The starting design is a nanobody that lies against a helix of its target, a cupin from Betaproteobacteria, and reaches the neighbouring strands with its CDR3 loop. Every structure and binding effect described here is computed, not measured.

Target sequence: MTRDEFELEMRAAGFTAFTEVSREADGHLDTHSHPFEARALILAGEIRIESDGLSRRYGPGDIFHLAAGAPHSEDYGPAGVHYLAARR

Starting nanobody: EVQLQESGGGLVQAGGSLRLSCAASGSIPSNAIVGWYRQAPGKQREVVAVITPGGLPLYVDSVKGRFTISRDNAKNTVYLQMNSLKPEDTAVYYCNVKVFDEEIKEEWGKGTLVTVSS

Predicted structure:
């Protein structure tokens, strides 16, 4: 999915707060949660999300989803990760 | 469960117009995004136009000013008016209904072919 298509679909779905996020190579973030729902389009690099006993990897063009309050941890690839997050 | 059926595709000369219809069997959820997508041969399916749950139409830049999406709730039907058609608009056009819950719930139509000759 392209960035422009992602933004159009997210605005249509009521996700109106957009943030670009960059993370360092081989980084890790321990289990945490947010009070908001998020969907994010990977623009570059890779991220692994561990949530609800499942581990999934995301690369450029992939979208990940985190429900409001969902506990998760993050691991970034050898080139880090850059993504566009939409929140509601 | 919603089932979608597109109609109105066909062969048209460049500069011409077509109106696509998408009839839904059953009720479209009030929180659904309804839209038109297209897939040209050898290319990925792409969004063309959507209607938000609040009724706001949104378009990709390549069709702005030429295409109009509309919805008739009484007929449970979604339309795509396509004007000033170009050969690059040649694709299979798909209707889609999508709800962004914890899981994405979506239904696709089977598609209708639009061919625009030069």
């Amino acid at each position: 999915m392209t960035r422009d298509e992602f933004e159009l679909e997210m605005r249509a779905a009521g996700f109106t707060a957009f943030t670009e996020v960059s993370r360092e190579a081989d980084g890790h973030l321990d289990t945490h949660s947010h009070p908001f729902e998020a969907r994010a389009l990977i623009l570059a690099g890779e991220i692994r999300i561990e949530s609800d006993g499942l581990s999934r990897r995301y690369g450029p063009g992939d979208i990940f989803h985190l429900a409001a309050g969902a506990p998760h941890s993050e691991d970034y690839g050898p080139a880090g990760v850059h993504y566009l997050a939409a929140r509601r | 469960e919603v089932q979608l059926q597109e109609s109105g595709g066909g062969l048209v000369q460049a500069g011409g117009s077509l109106r696509l219809s998408c009839a839904a069997s059953g009720s479209i959820p009030s929180n659904a995004i309804v839209g038109w997508y297209r897939q040209a041969p050898g290319k990925q399916r792409e969004v063309v136009a959507v209607i938000t749950p609040g009724g706001l139409p949104l378009y990709v830049d390549s069709v702005k000013g030429r295409f109009t999406i509309s919805r008739d709730n009484a007929k449970n039907t979604v339309y795509l008016q396509m004007n000033s058609l170009k050969p690059e608009d040649t694709a299979v056009y798909y209707c889609n209904v999508k709800v962004f819950d914890e899981e994405i719930k979506e239904e696709w139509g089977k598609g209708t072919l639009v061919t625009v000759s030069s």

Residues are numbered sequentially along each chain, not by an antibody scheme. The binder's Ile33, Val47, Val50, Thr52 and Leu58 cover the target's helical Leu8, Ala12 and Ala13, while its Tyr37 and Lys98 make polar contacts with target Glu9. In CDR3, Phe100 lies against target Met10, Ala13 and Arg39, and the loop's backbone hydrogen-bonds to Arg39, His65 and Arg88. Each round mutates the running best, initially this design.

Round 1 modifies the binder through Phe100Arg and Asp101Leu, and its predicted affinity falls. The variant cannot be placed reliably, so its contacts are unknown. Trading an aromatic ring for a positive charge beside target Arg39 may be costly, though the two mutations cannot be separated.

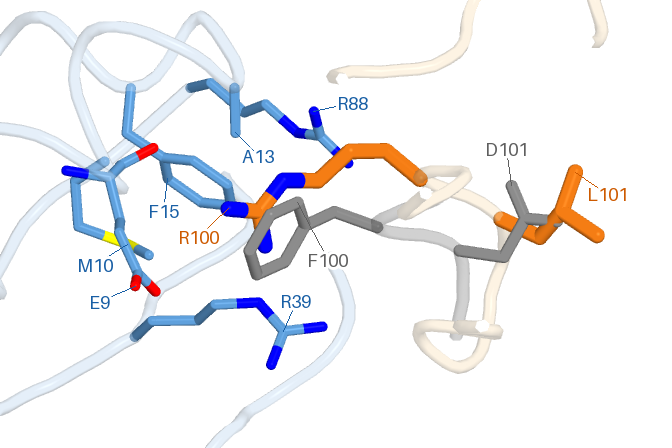
Phe100Arg and Asp101Leu, laid onto the earlier pose near target Met10, Ala13 and Arg39, with old side chains gray, new ones orange and target residues blue. Here and below, any dashes link polar atoms that lie close in one sampled model; the text follows the consensus of the predictions, so the two can differ.

In round 2, Leu58Lys, Phe100Val and Ile104Arg are together predicted to be unfavorable for binding. No dependable pose emerges. All three original side chains made hydrophobic contacts, and the new Arg104 might also repel target Arg39, against which Ile104 rested.

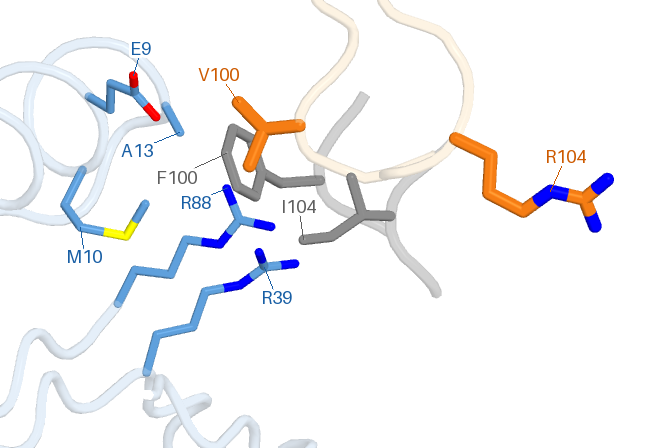
Phe100Val and Ile104Arg, with target Met10, Ala13 and Arg39.

With Leu58Ser, Phe100Pro and Ile104Pro in round 3, the modelled association seems to deteriorate. The pose is again uncertain. Serine offers little to cover target Leu8 and Ala12, and two prolines could distort CDR3. The starting design remains the running best.

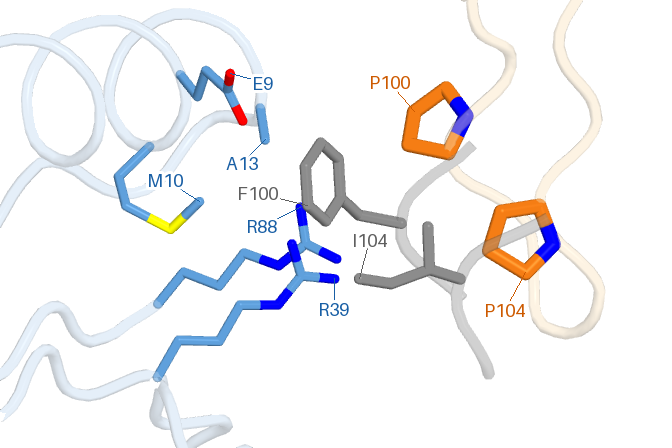
Phe100Pro and Ile104Pro, with target Met10, Ala13 and Arg39.

In round 4, the Phe100Tyr variant's predicted engagement with the target likely intensifies. The ring still lies against target Met10, Ala13 and Arg39, and the backbone still bonds to Arg88, but the added hydroxyl now hydrogen-bonds to Glu9. Gaining a polar partner without giving up packing probably explains the benefit. This becomes the running best.

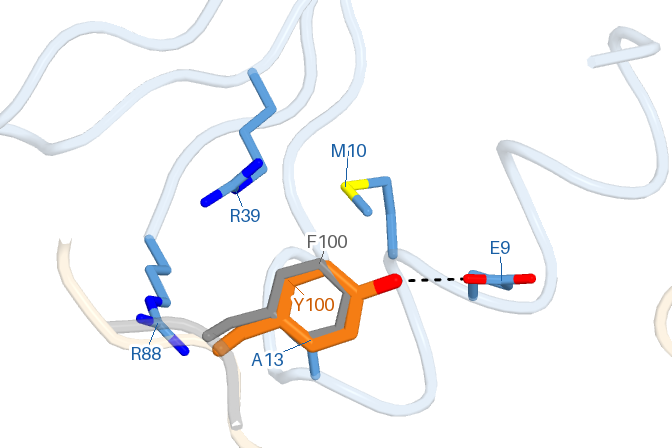
Phe100Tyr, with target Glu9, Met10, Ala13, Arg39 and Arg88.

Round 5 introduces Thr52Ser, Asp101Gly and Ile104Asp, and computed affinity rises. Ser52 still touches target Ala12, and Gly101 keeps the backbone bond to Arg39, which needs no side chain. Asp104 replaces packing on Arg39 with a salt bridge, a plausible but unisolated source of the gain. Elsewhere, binder Lys98 settles against Glu9, Glu46 moves away from the like-charged Glu5, and Glu102 loses its backbone bond to His65. All three mutations are carried forward.

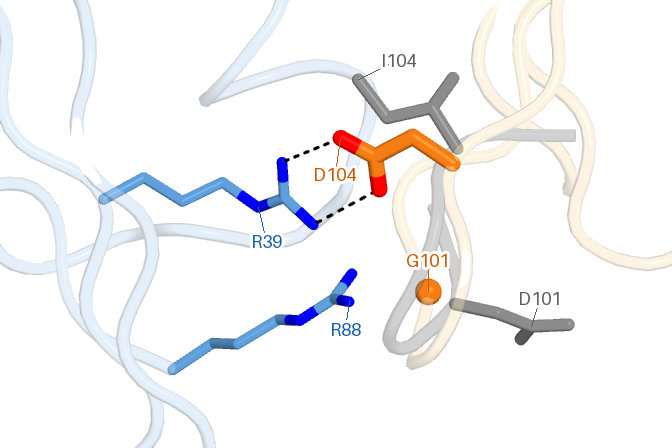
Asp101Gly and Ile104Asp, with target Arg39 and Arg88.

In round 6, Glu102Lys is predicted to be neutral for binding. Either side chain only grazes target His65, which may be why reversing the charge matters so little. The running best keeps Glu102.

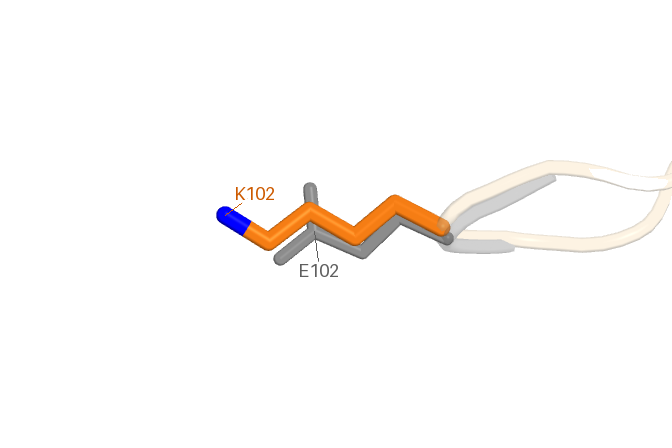
Glu102Lys, with no target residue near enough to be drawn.

With Ser52Pro and Tyr59Phe in round 7, association seems to weaken in the prediction. Pro52 still meets target Ala12 and position 59 stays at the fringe of Leu8, but binder Val47 loses its contact with Leu8. Proline may shift how CDR2 sits on the helix. Neither mutation is kept.

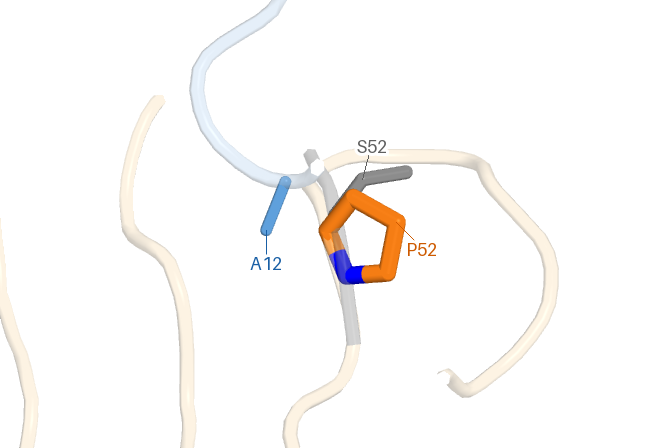
Ser52Pro, with target Ala12.

In round 8, the Ser52Thr and Tyr100Leu variant's modelled engagement likely fades sharply. Thr52 touches target Ala12 as serine did. Leu100 keeps Ala13 and the backbone bond to Arg88 but gives up Met10, Arg39 and the hydrogen bond to Glu9, and binder Lys98 stops packing against Glu9. The missing ring is the likelier cause, and the variant is dropped.

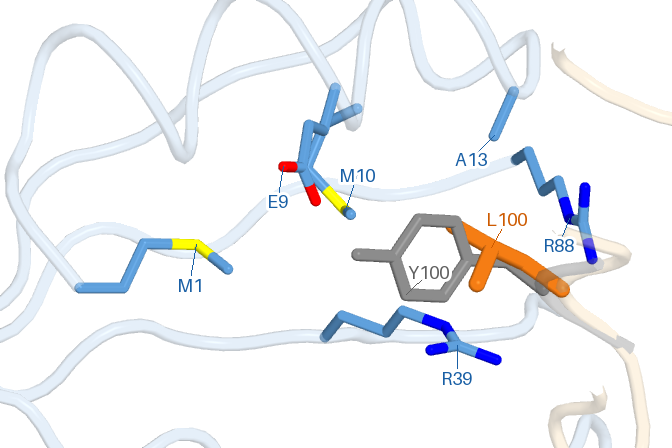
Tyr100Leu, with target Glu9, Met10, Ala13, Arg39 and Arg88.

Round 9 alters the binder through Leu58Val, Tyr59Lys and Asp104Pro, and predicted affinity falls steeply. There is no trustworthy pose to inspect. Valine may be too short to span target Leu8, Arg11 and Ala12 as Leu58 does, and proline cannot form the salt bridge with Arg39.

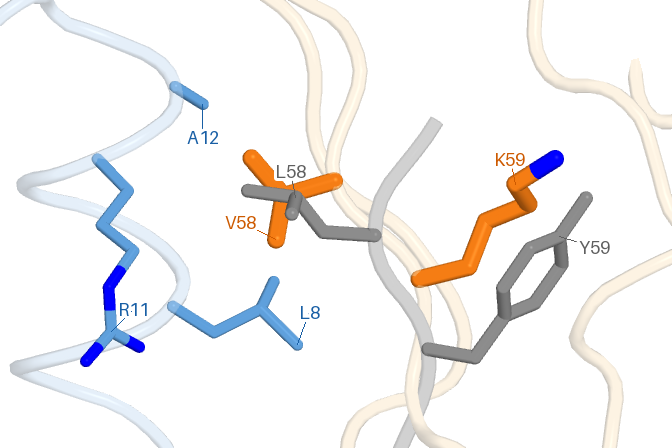
Leu58Val and Tyr59Lys, with target Leu8, Arg11 and Ala12.

In round 10, Ile33Leu, Ser52Leu and Gly101Glu are computed to be strongly unfavorable for binding. This complex is also too uncertain to read. A bulky Leu52 might crowd target Ala12, but any of the three could contribute. The round 5 design remains the running best.

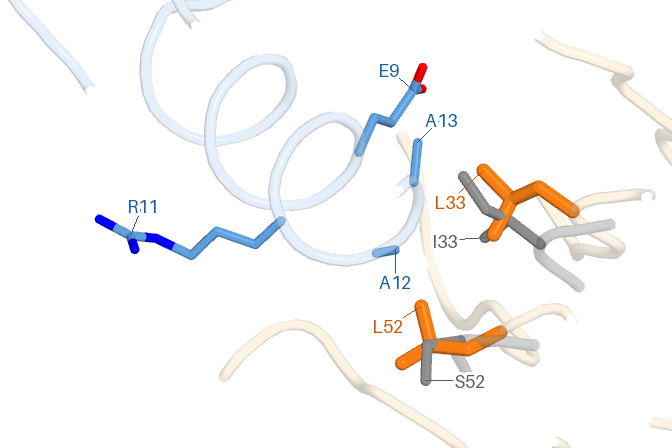
Ile33Leu and Ser52Leu, with target Glu9, Arg11, Ala12 and Ala13.

With Tyr100His in round 11, the predicted association seems to deteriorate. Histidine preserves the contacts with target Met10, Ala13, Arg39 and Arg88 but makes no hydrogen bond to Glu9. Like the phenylalanine comparison, this single change suggests that tyrosine's hydroxyl matters. Tyr100 stays.

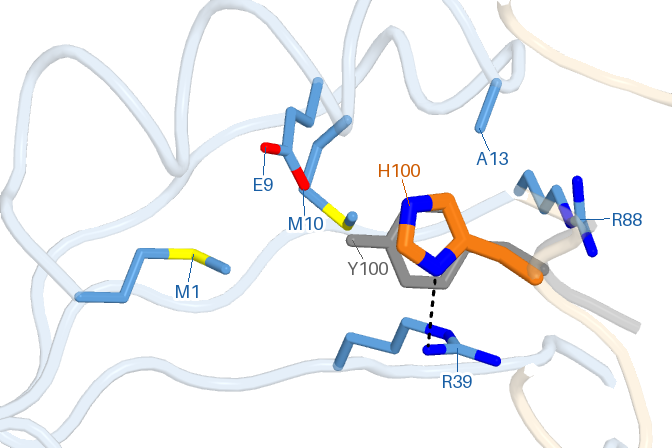
Tyr100His, with target Glu9, Met10, Ala13, Arg39 and Arg88.

In round 12, the Lys98Val variant's computed engagement likely drops a long way. Lysine in CDR3 lay against target Glu9 and formed a salt bridge with it, whereas the short, uncharged valine makes no lasting contact. The binder probably misses that reach and charge, and Lys98 is retained.

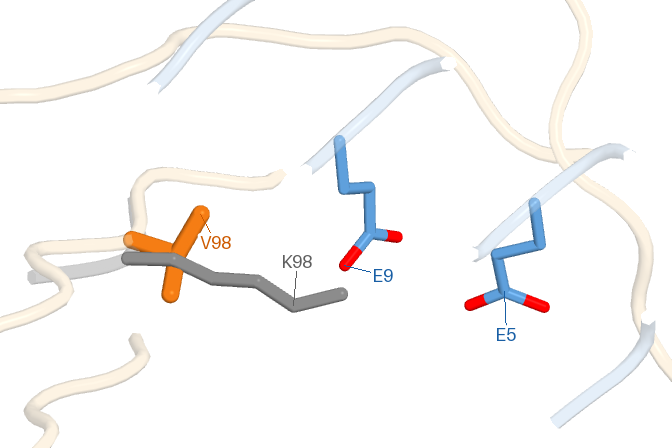
Lys98Val, with target Glu5 and Glu9.

Round 13 brings Ile33Leu, Tyr100Leu and Gly101Asn, and predicted affinity falls. Leu33 adds target Glu9 to its contacts with Ala12 and Ala13, and Asn101 keeps the backbone bond to Arg39. Leu100, however, holds only its backbone bond to Arg88. Losing the ring again looks like the main cost, and the running best is unchanged.

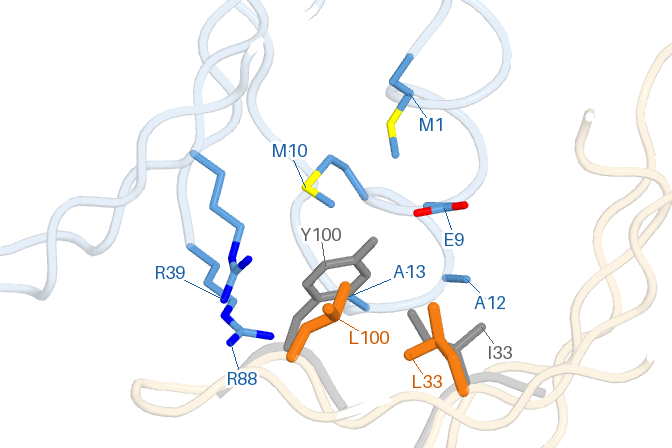
Tyr100Leu and Ile33Leu, with target Glu9, Met10, Ala12, Ala13 and Arg39.

In round 14, Tyr59Phe alone is modelled as neutral for binding. With or without its hydroxyl, the ring only brushes target Leu8. This points to Ser52Pro as the likelier problem in round 7. Tyr59 stays.

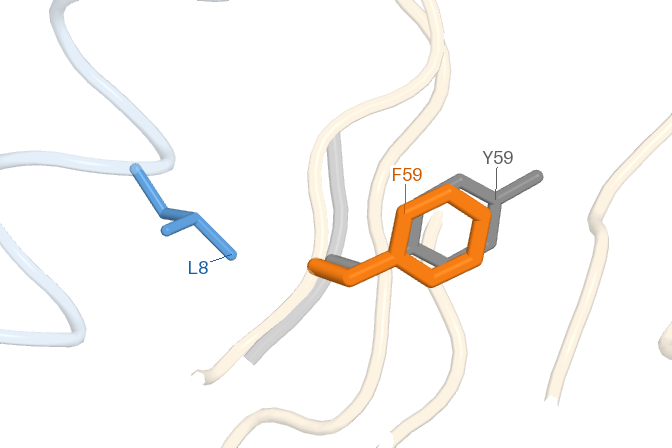
Tyr59Phe, with target Leu8.

With Ile33Val and Val50Leu in round 15, the predicted association seems to improve. The smaller Val33 still covers target Ala12 and Ala13, while the longer Leu50 keeps Leu8 and Ala12 and now reaches Glu9. The pair may fit the helix more snugly, though neither is tested alone. Binder Lys98 loses its packing and salt bridge with Glu9, so the contacts do not fully explain the gain, given round 12. This becomes the running best.

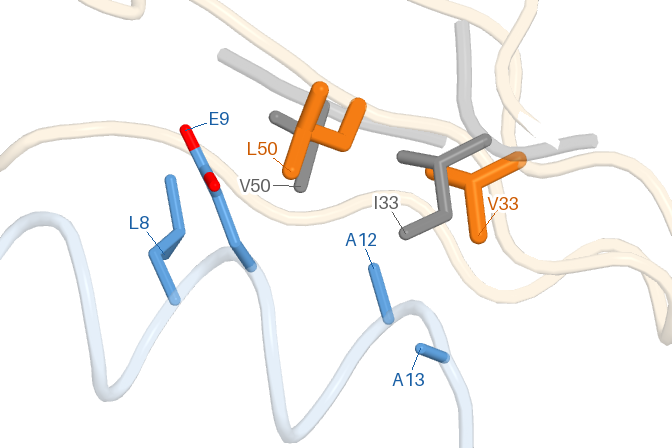
Val50Leu and Ile33Val, with target Leu8, Glu9, Ala12 and Ala13.

In round 16, the Leu50Val, Leu58Arg and Gly101Lys variant's modelled engagement likely fades. Val50 no longer reaches target Glu9, although binder Tyr37 now packs there, and Arg58 loses Ala12. Lys101 keeps the backbone bond to Arg39. Thinner coverage of the helix may be responsible, as may the new positive charges near target Arg11 and Arg39.

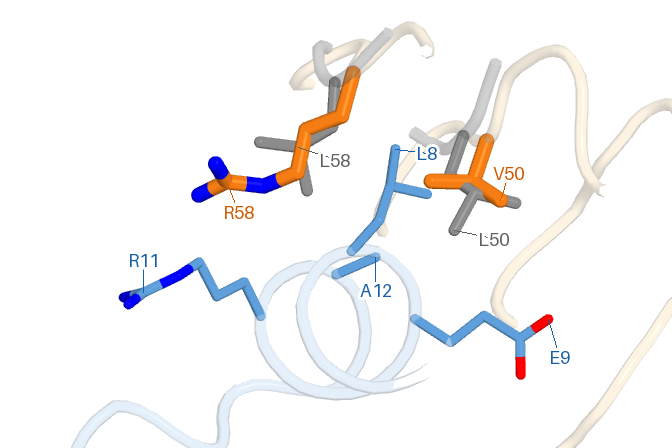
Leu58Arg and Leu50Val, with target Leu8, Glu9, Arg11 and Ala12.

The best design overall comes from round 15 and carries Ile33Val, Val50Leu, Thr52Ser, Phe100Tyr, Asp101Gly and Ile104Asp. It is predicted to bind far better than the start, with a confidently modelled interface, although binder Glu46 again sits near target Glu5.

Final nanobody: EVQLQESGGGLVQAGGSLRLSCAASGSIPSNAVVGWYRQAPGKQREVVALISPGGLPLYVDSVKGRFTISRDNAKNTVYLQMNSLKPEDTAVYYCNVKVYGEEDKEEWGKGTLVTVSS

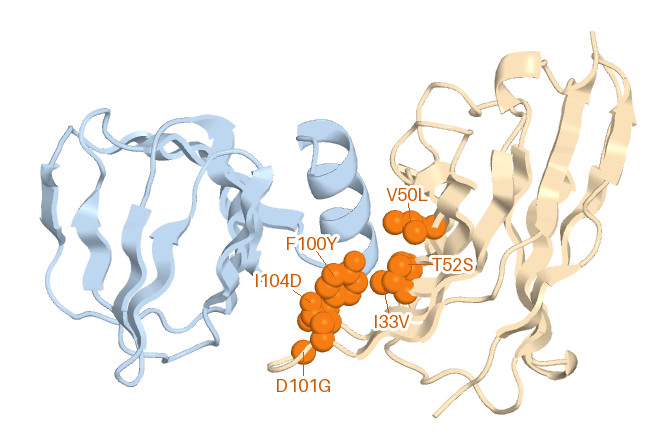
The whole final complex, with the target pale blue, the binder pale orange and side chains that differ from the start as orange spheres.

The predictions favor a binder that covers the target's Leu8, Ala12 and Ala13 with aliphatic side chains, here Val33, Val47, Leu50 and Leu58, alongside a small Ser52. They most clearly favor tyrosine at binder position 100, with its ring against Met10, Ala13 and Arg39 and its hydroxyl joining Tyr37 in bonding to Glu9. Target Arg39 appears well served by an acidic side chain at 104 and the backbone of 101. Lys98 is worth keeping, though its salt bridge is absent from the final model, while the changes tried at 59 and 102 alone make little difference.

The predictions argue against a nonaromatic residue at 100 and valine at 98. More tentatively, since these came only in combinations, they disfavor proline or bulk at 52, shorter or charged replacements for Leu58, prolines in CDR3, and positive charge near the target's Arg39.